Designing a minibinder for a UBP-type domain-containing protein

A tryptophan on a loop marks the site on our target, a UBP-type domain-containing protein. Around it lie other aromatic rings and several acidic side chains, facing a helical binder of 69 residues.

Target sequence: MSDDRAPADRWTVAADGGRPEGRTCSHTERAADGLGAFDGRGCEECVAAGSTWVHLRMCLVCGHVGCCDSSRGAHATAHYERSGHPLVRSVEPGETWAWCYTDEVFLLPAGP

Starting binder: QRYYNPRADRLYRRIYREIRDRYPDIAEELLRFYRAYGGFFSITDLLQEVYSIFSRHGHEFSFREIFRQ

Modelled complex:
């Protein structure tokens, strides 16, 4: 039996949101439960186009993998613009942060 | 095309100055990012990179902690 309360808070705003002004996030509930671990795949659009990327982001709503804004394609941001899905996380090794495009704040995994 | 962003450049210099002695390995990685892009990144690009580097080194970036008086 699932707990309706706990899954909605898998992500919390990082200390001061990672921004000088301190911000909140109203979109953390958009993160899906069943996406599973990142499987090492590349940016979907870059692979289709024969292009390269710098860093990878995974959409926390649907699992789309797109390249970061430092990449030529900026496909994670393009995915946000097309779908409205507000949350991505880094899938680079050793990185635990996520980003909310809509609220422009960093998120970290919630504690136990 | 990217454009030069003086605000992002100034923020980079502030962050680098505050971290270079406390987190030399993080500062070195951030300098490599800066050399690759100069001041031709947004504030958001810079902050995502700072967060990324801190996270890989087992630290959480926070303006309050880095710029504590």
């Amino acid at each position: 039996m699932s707990d309706d309360r706990a899954p909605a808070d898998r992500w919390t705003v990082a200390a001061d949101g990672g921004r000088p002004e301190g911000r909140t996030c109203s979109h953390t509930e958009r993160a899906a439960d069943g996406l599973g671990a990142f499987d090492g795949r590349g940016c979907e659009e870059c692979v289709a186009a024969g292009s390269t990327w710098v860093h990878l982001r995974m959409c926390l709503v649907c699992g789309h993998v797109g390249c970061c804004d430092s990449s030529r394609g900026a496909h994670a941001t393009a995915h946000y613009e097309r779908s409205g899905h507000p949350l991505v996380r880094s899938v680079e090794p050793g990185e635990t942060w996520a980003w909310c495009y809509t609220d422009e704040v960093f998120l970290l995994p919630a504690g136990p | 095309q990217r454009y030069y962003n003086p605000r992002a450049d100034r923020l980079y210099r502030r962050i680098y100055r505050e971290i270079r002695d406390r987190y030399p390995d993080i500062a070195e990685e951030l300098l490599r990012f800066y050399r690759a892009y100069g001041g031709f990144f947004s504030i958001t690009d810079l902050l995502q990179e700072v967060y990324s580097i801190f996270s890989r080194h087992g630290h959480e970036f926070s303006f309050r902690e880095i710029f504590r008086q």

Nothing here is measured: the structures are computed, and each effect comes from comparing how a model rates the interfaces. Every swap is made in the binder, and each variant is judged against the working design, the best one so far.

1. Do E60F and F63I together make this binder stickier? Prediction: no, less sticky. In the binder, loop residue Glu60 hydrogen-bonds to the backbone of target Ala15 and touches Leu108, while Phe63 in helix 4 rests on the target's Gly18, Arg19 and Pro20. The variant cannot be placed reliably, and neither swap can be blamed alone.

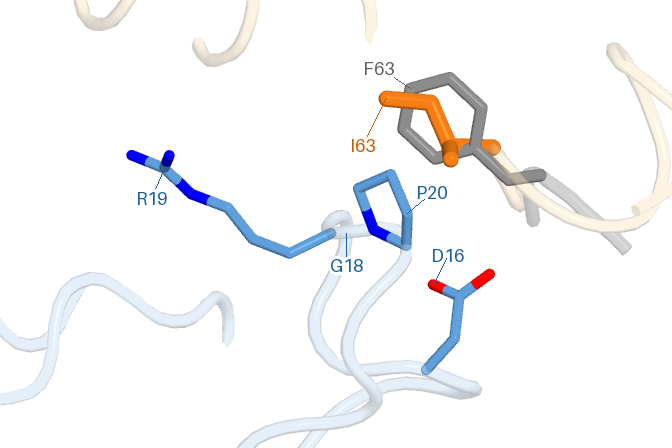
F63I near target Asp16, Gly18, Arg19 and Pro20, with the old side chain gray, the new one orange and target residues blue. In every panel, a dashed line is a polar contact in that particular model; the text counts only contacts that most of the models share.

2. True or false: S55A would boost affinity. Prediction: false; affinity stays level. Ser55, in the binder's helix 3, hydrogen-bonds to the backbone of target Gly94 and Thr96. Alanine gives up those bonds but touches target Glu95, which may compensate. The starting binder remains the working design.

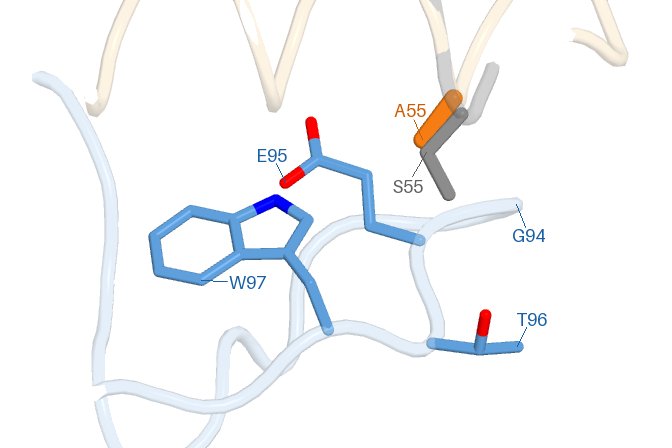
S55A beside target Gly94, Glu95, Thr96 and Trp97.

3. Is binding lower or higher after Y51E? Prediction: lower. The binder's Tyr51, in helix 3, lies against target Ala14, Trp97 and Phe106. With glutamate, no trustworthy binding arrangement emerges, probably because a charge is a poor substitute for a ring on this greasy patch.

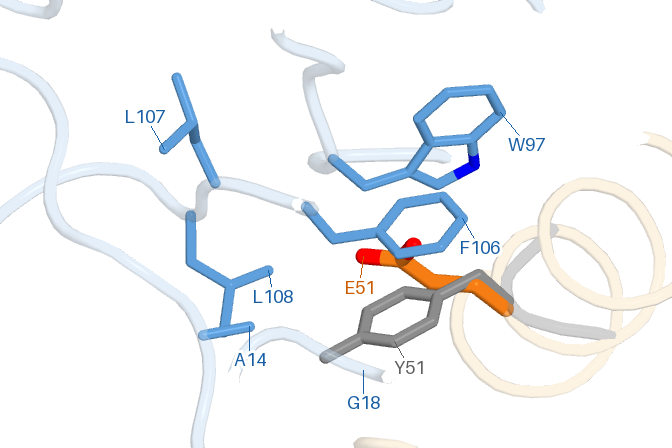
Y51E, laid onto the earlier design's pose, near target Ala14, Trp97 and Phe106.

4. Does R2I strengthen, weaken or preserve binding? Prediction: preserves it. Arg2, in the binder's opening loop, hydrogen-bonds to the backbone of target Asp69. Isoleucine makes no lasting contact, and binder Phe63 loses its backbone bond to target Asp16. Both bonds seem dispensable here.

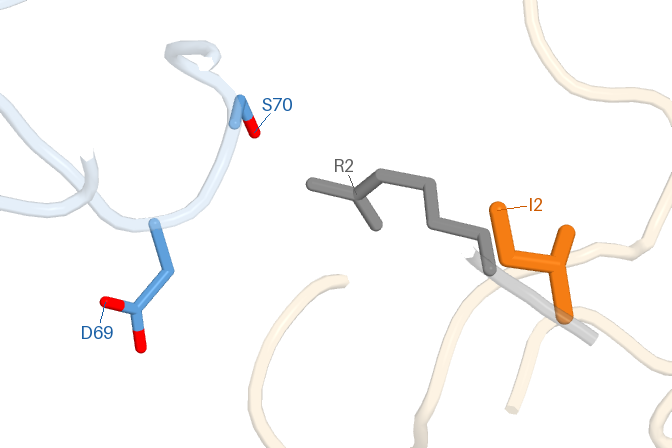
R2I near target Asp69 and Ser70.

5. Do R2S and L47F make the binder stickier? Prediction: no, about equally sticky. Serine at binder position 2 drops the bond to target Asp69. In helix 3, phenylalanine keeps leucine's contact with target Phe106 and also reaches Arg19. Either both effects are small or they cancel.

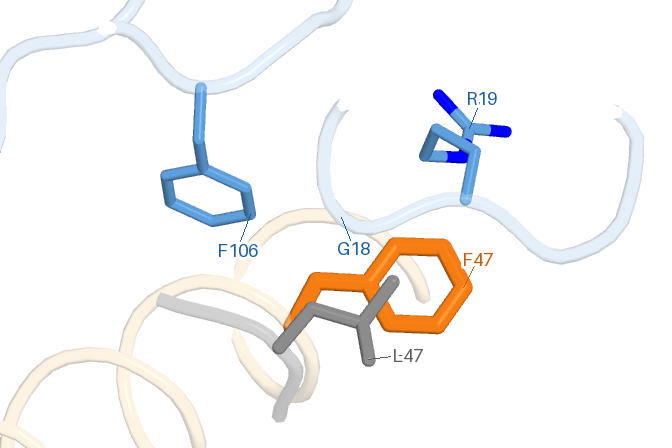
L47F beside target Gly18, Arg19 and Phe106.

6. True or false: E49L would raise affinity. Prediction: false; affinity holds steady. The binder's Glu49, in helix 3, only grazes target His55, and leucine does the same. Binder Arg2 lets go of target Asp69. Removing this negative charge apparently achieves little by itself.

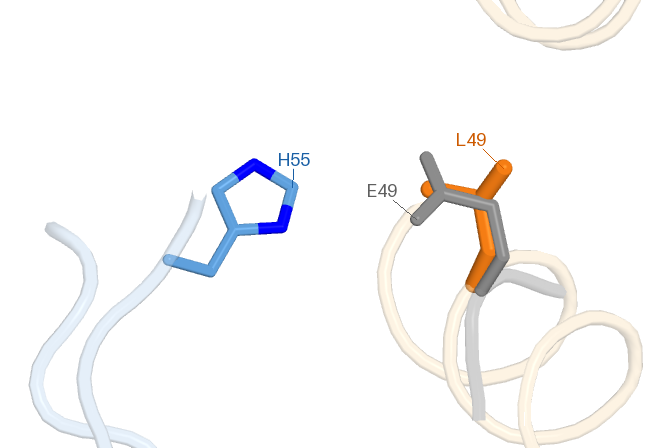
E49L near target His55.

7. Is binding lower or higher after F63Y? Prediction: neither; essentially the same. Tyrosine lies on target Gly18, Arg19 and Pro20 just as phenylalanine does, and keeps the backbone bond to Asp16. Its hydroxyl finds no new partner.

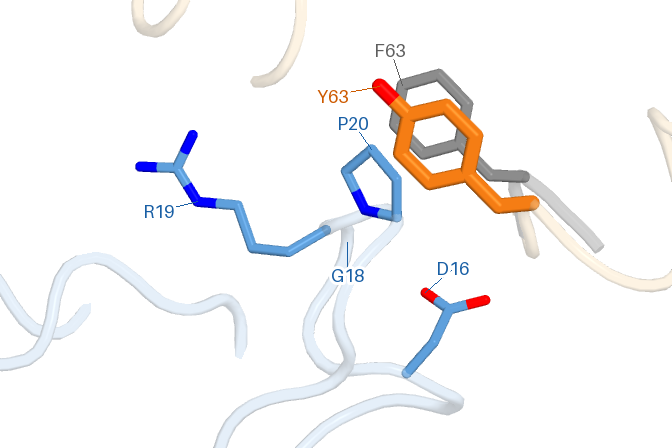
F63Y against target Asp16, Gly18, Arg19 and Pro20.

8. What is your best estimate for E49R: stronger, weaker or unchanged binding? Prediction: much stronger. Where glutamate hardly reaches the target, arginine lies against its His55 and hydrogen-bonds to its Ser70. Length and a hydrogen-bonding tip probably supply what leucine could not. The gain comes despite binder Arg2, Glu60 and Ser62 losing hydrogen bonds, and E49R enters the working design.

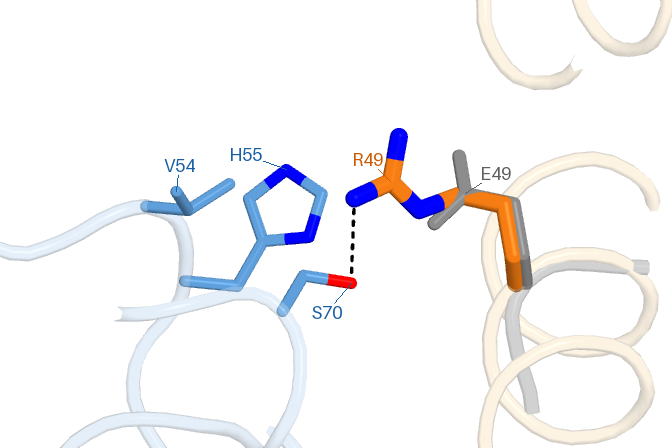
E49R beside target Val54, His55 and Ser70.

9. Does Q48M make the binder stickier? Prediction: no, less sticky. In the working design, Gln48 in helix 3 touches target Trp97 and Phe106 and hydrogen-bonds to Arg57. Methionine adds contact with target Trp99 but loses that bond, and binder Asp45 loses its bond to target Ser70. Extra nonpolar contact seems not to repay the polar losses.

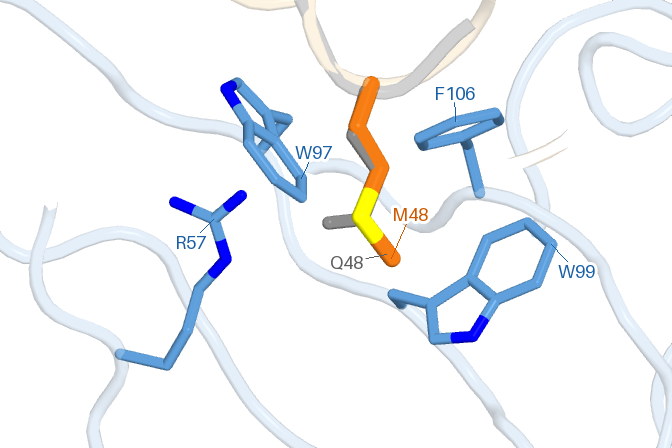
Q48M among target Arg57, Trp97, Trp99 and Phe106.

10. True or false: S52T would boost affinity. Prediction: false; affinity goes down. Threonine keeps this helix 3 position's hydrogen bond to target Glu95 and adds close contact there. However, binder Arg49 slips off target His55, and binder Ser55 loses its hold on target Gly94 and Glu95. The extra methyl may be crowding a tight spot.

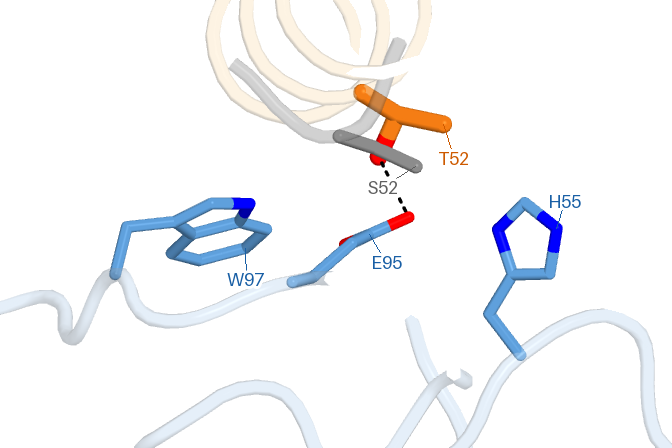
S52T near target His55, Glu95 and Trp97.

11. Is binding lower or higher after F33Y? Prediction: lower. Phe33, in the binder's helix 2, merely brushes target Ser70, whereas tyrosine hydrogen-bonds to target His55. Other bonds reshuffle: binder Arg49 gains one to His55, while binder Tyr37 and Ser55 lose theirs to the backbone of target Ser70 and Thr96. These mixed changes do not clearly explain the decline.

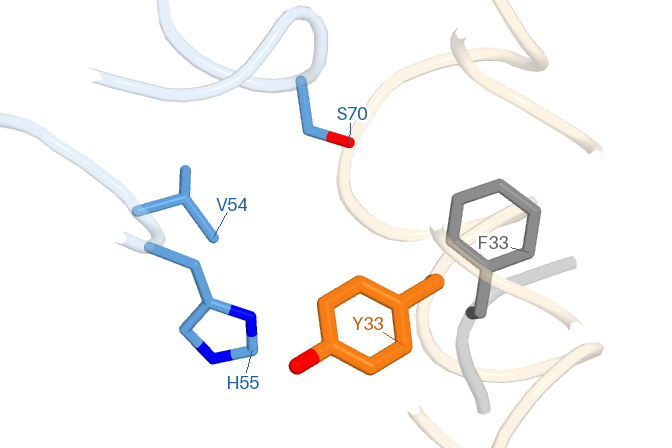
F33Y near target Val54, His55 and Ser70.

12. Do Y51F and S55D together strengthen, weaken or preserve binding? Prediction: they strengthen it. Binder Phe51 stays on target Ala14, Trp97 and Phe106, trading Gly18 for Leu108. Binder Asp55 gives up serine's bond to target Gly94 but hydrogen-bonds to the Thr96 side chain and the backbone of Thr96 and Trp97. A carboxylate suits backbone NH groups, though neither swap can take sole credit. Both join the working design.

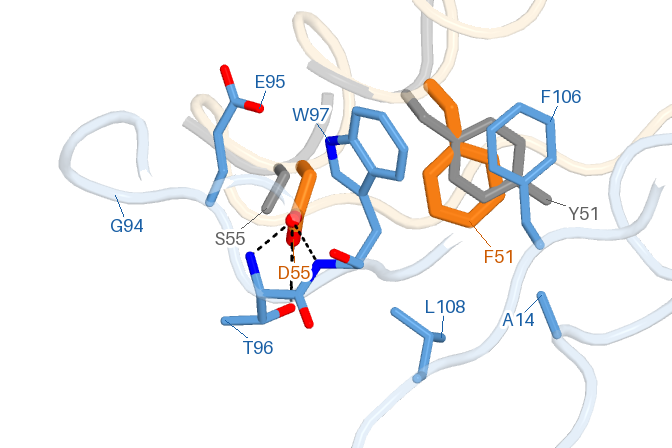
Y51F and S55D beside target Ala14, Thr96, Trp97, Phe106 and Leu108.

13. Does Q48S make the binder stickier? Prediction: no, far less sticky. Serine still touches target Trp97 and Phe106 and is polar, but it seems too short to bond with Arg57. Binder Leu47 also loses contact with target Arg19, and binder Arg49 its bond to target Ser70.

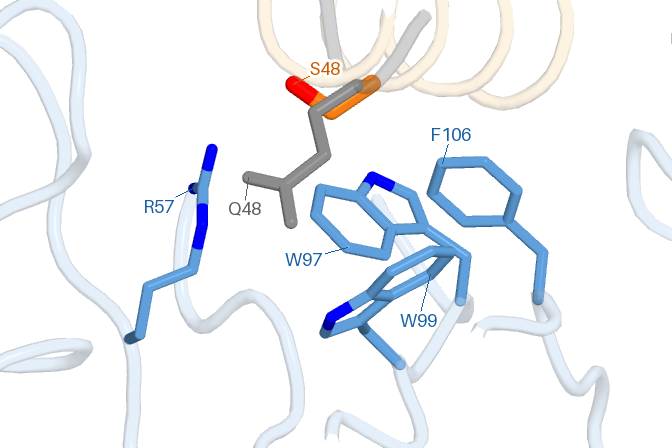
Q48S among target Arg57, Trp97, Trp99 and Phe106.

14. True or false: S52K would raise affinity. Prediction: false; affinity falls sharply. Binder Ser52 bonds to target Glu95 and nestles against Trp97. Lysine could in principle pair with that glutamate, yet the model finds no convincing placement for the variant. As with threonine, lack of room is a plausible cause.

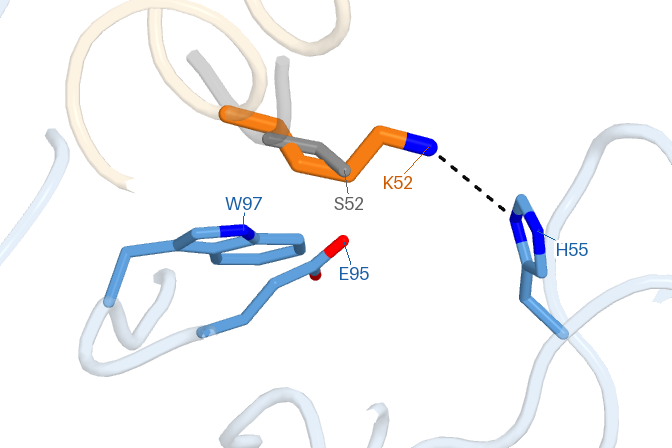
S52K near target His55, Glu95 and Trp97.

15. Is binding lower or higher after T44R? Prediction: higher. Thr44, in the binder's helix 3, touches target Trp99. Arginine keeps that contact, extends to Tyr101 and forms a salt bridge with Asp69. It likely suits the spot because its long stem can lie along rings while its charged tip meets the acid. T44R joins the working design.

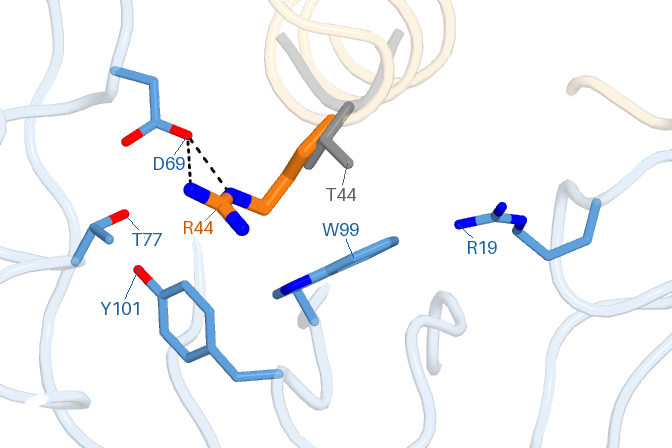
T44R beside target Asp69, Trp99 and Tyr101.

16. What is your best estimate for R64Q: stronger, weaker or unchanged binding? Prediction: about unchanged. This helix 4 residue bonds to target Asp16 through its own backbone, which glutamine can do equally well. Some added contact with Asp16 brings no clear gain, so the working design keeps Arg64.

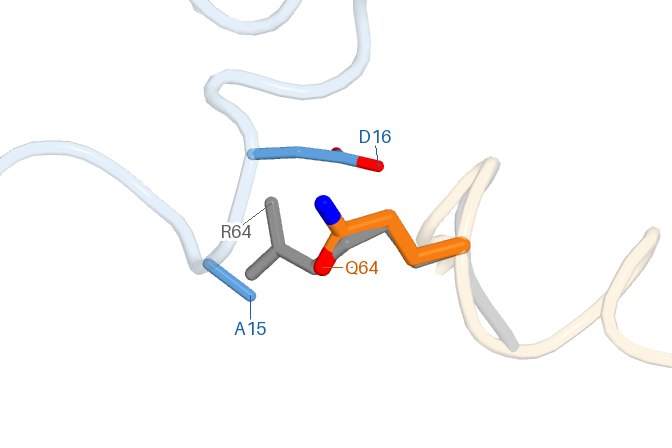
R64Q near target Ala15 and Asp16.

17. Does Q48I make the binder stickier? Prediction: no, much less sticky. Isoleucine touches target Trp97, Trp99 and Phe106 but cannot hydrogen-bond to Arg57, and binder Ser52 loses its bond to target Glu95. Methionine, serine and isoleucine all forfeit the Arg57 bond, suggesting that glutamine's reach and amide both matter.

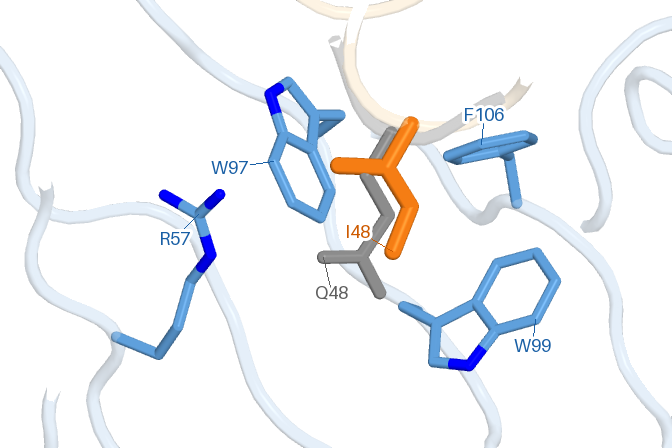
Q48I among target Arg57, Trp97, Trp99 and Phe106.

18. True or false: R56I would boost affinity. Prediction: false; affinity drops. Arg56, in the binder's helix 3, rests against target Gly94 and Glu95 and forms a salt bridge with the latter. Isoleucine only touches Glu95, and binder Ser52 parts from target Trp97. The lost charge pairing is the likeliest cause.

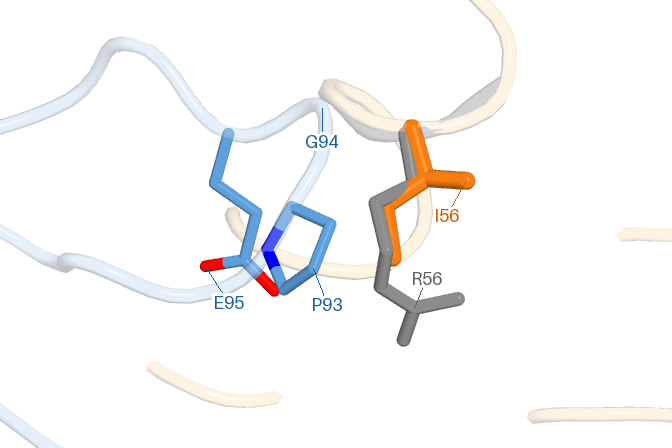
R56I near target Pro93, Gly94 and Glu95.

The best design overall is variant 15, carrying T44R, E49R, Y51F and S55D. Its interface is modelled with confidence, and it is predicted to bind far better than the starting binder.

Final binder: QRYYNPRADRLYRRIYREIRDRYPDIAEELLRFYRAYGGFFSIRDLLQRVFSIFDRHGHEFSFREIFRQ

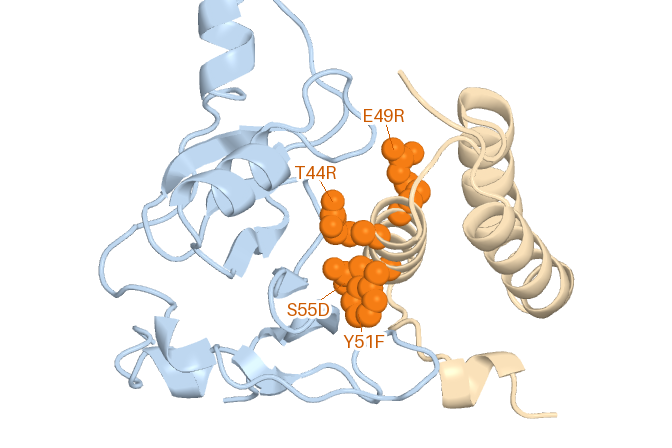
The final complex, with the target pale blue, the binder pale orange and side chains that differ from the start as orange spheres.

What does this target want? The predictions favor a binder whose helix 3 carries the interface, with an aromatic ring at position 51 over target Trp97 and Phe106, and glutamine at 48 reaching target Arg57. They favor arginines around that center: at 44 for target Asp69, Trp99 and Tyr101, at 49 for target His55 and Ser70, and at 56 for target Glu95. A small serine suits binder position 52, and aspartate at 55, tested only alongside Phe51, fits the target's Thr96 and Trp97 backbone. Binder positions 2 and 64 tolerate the swaps tried, and 63 accepts phenylalanine or tyrosine.

The predictions argue against a negative charge at binder position 51, extra bulk at 52, shorter or nonpolar side chains at 48, a nonpolar one at 56, tyrosine at 33, and E60F combined with F63I. A new contact appears most useful when the surrounding polar bonds survive it.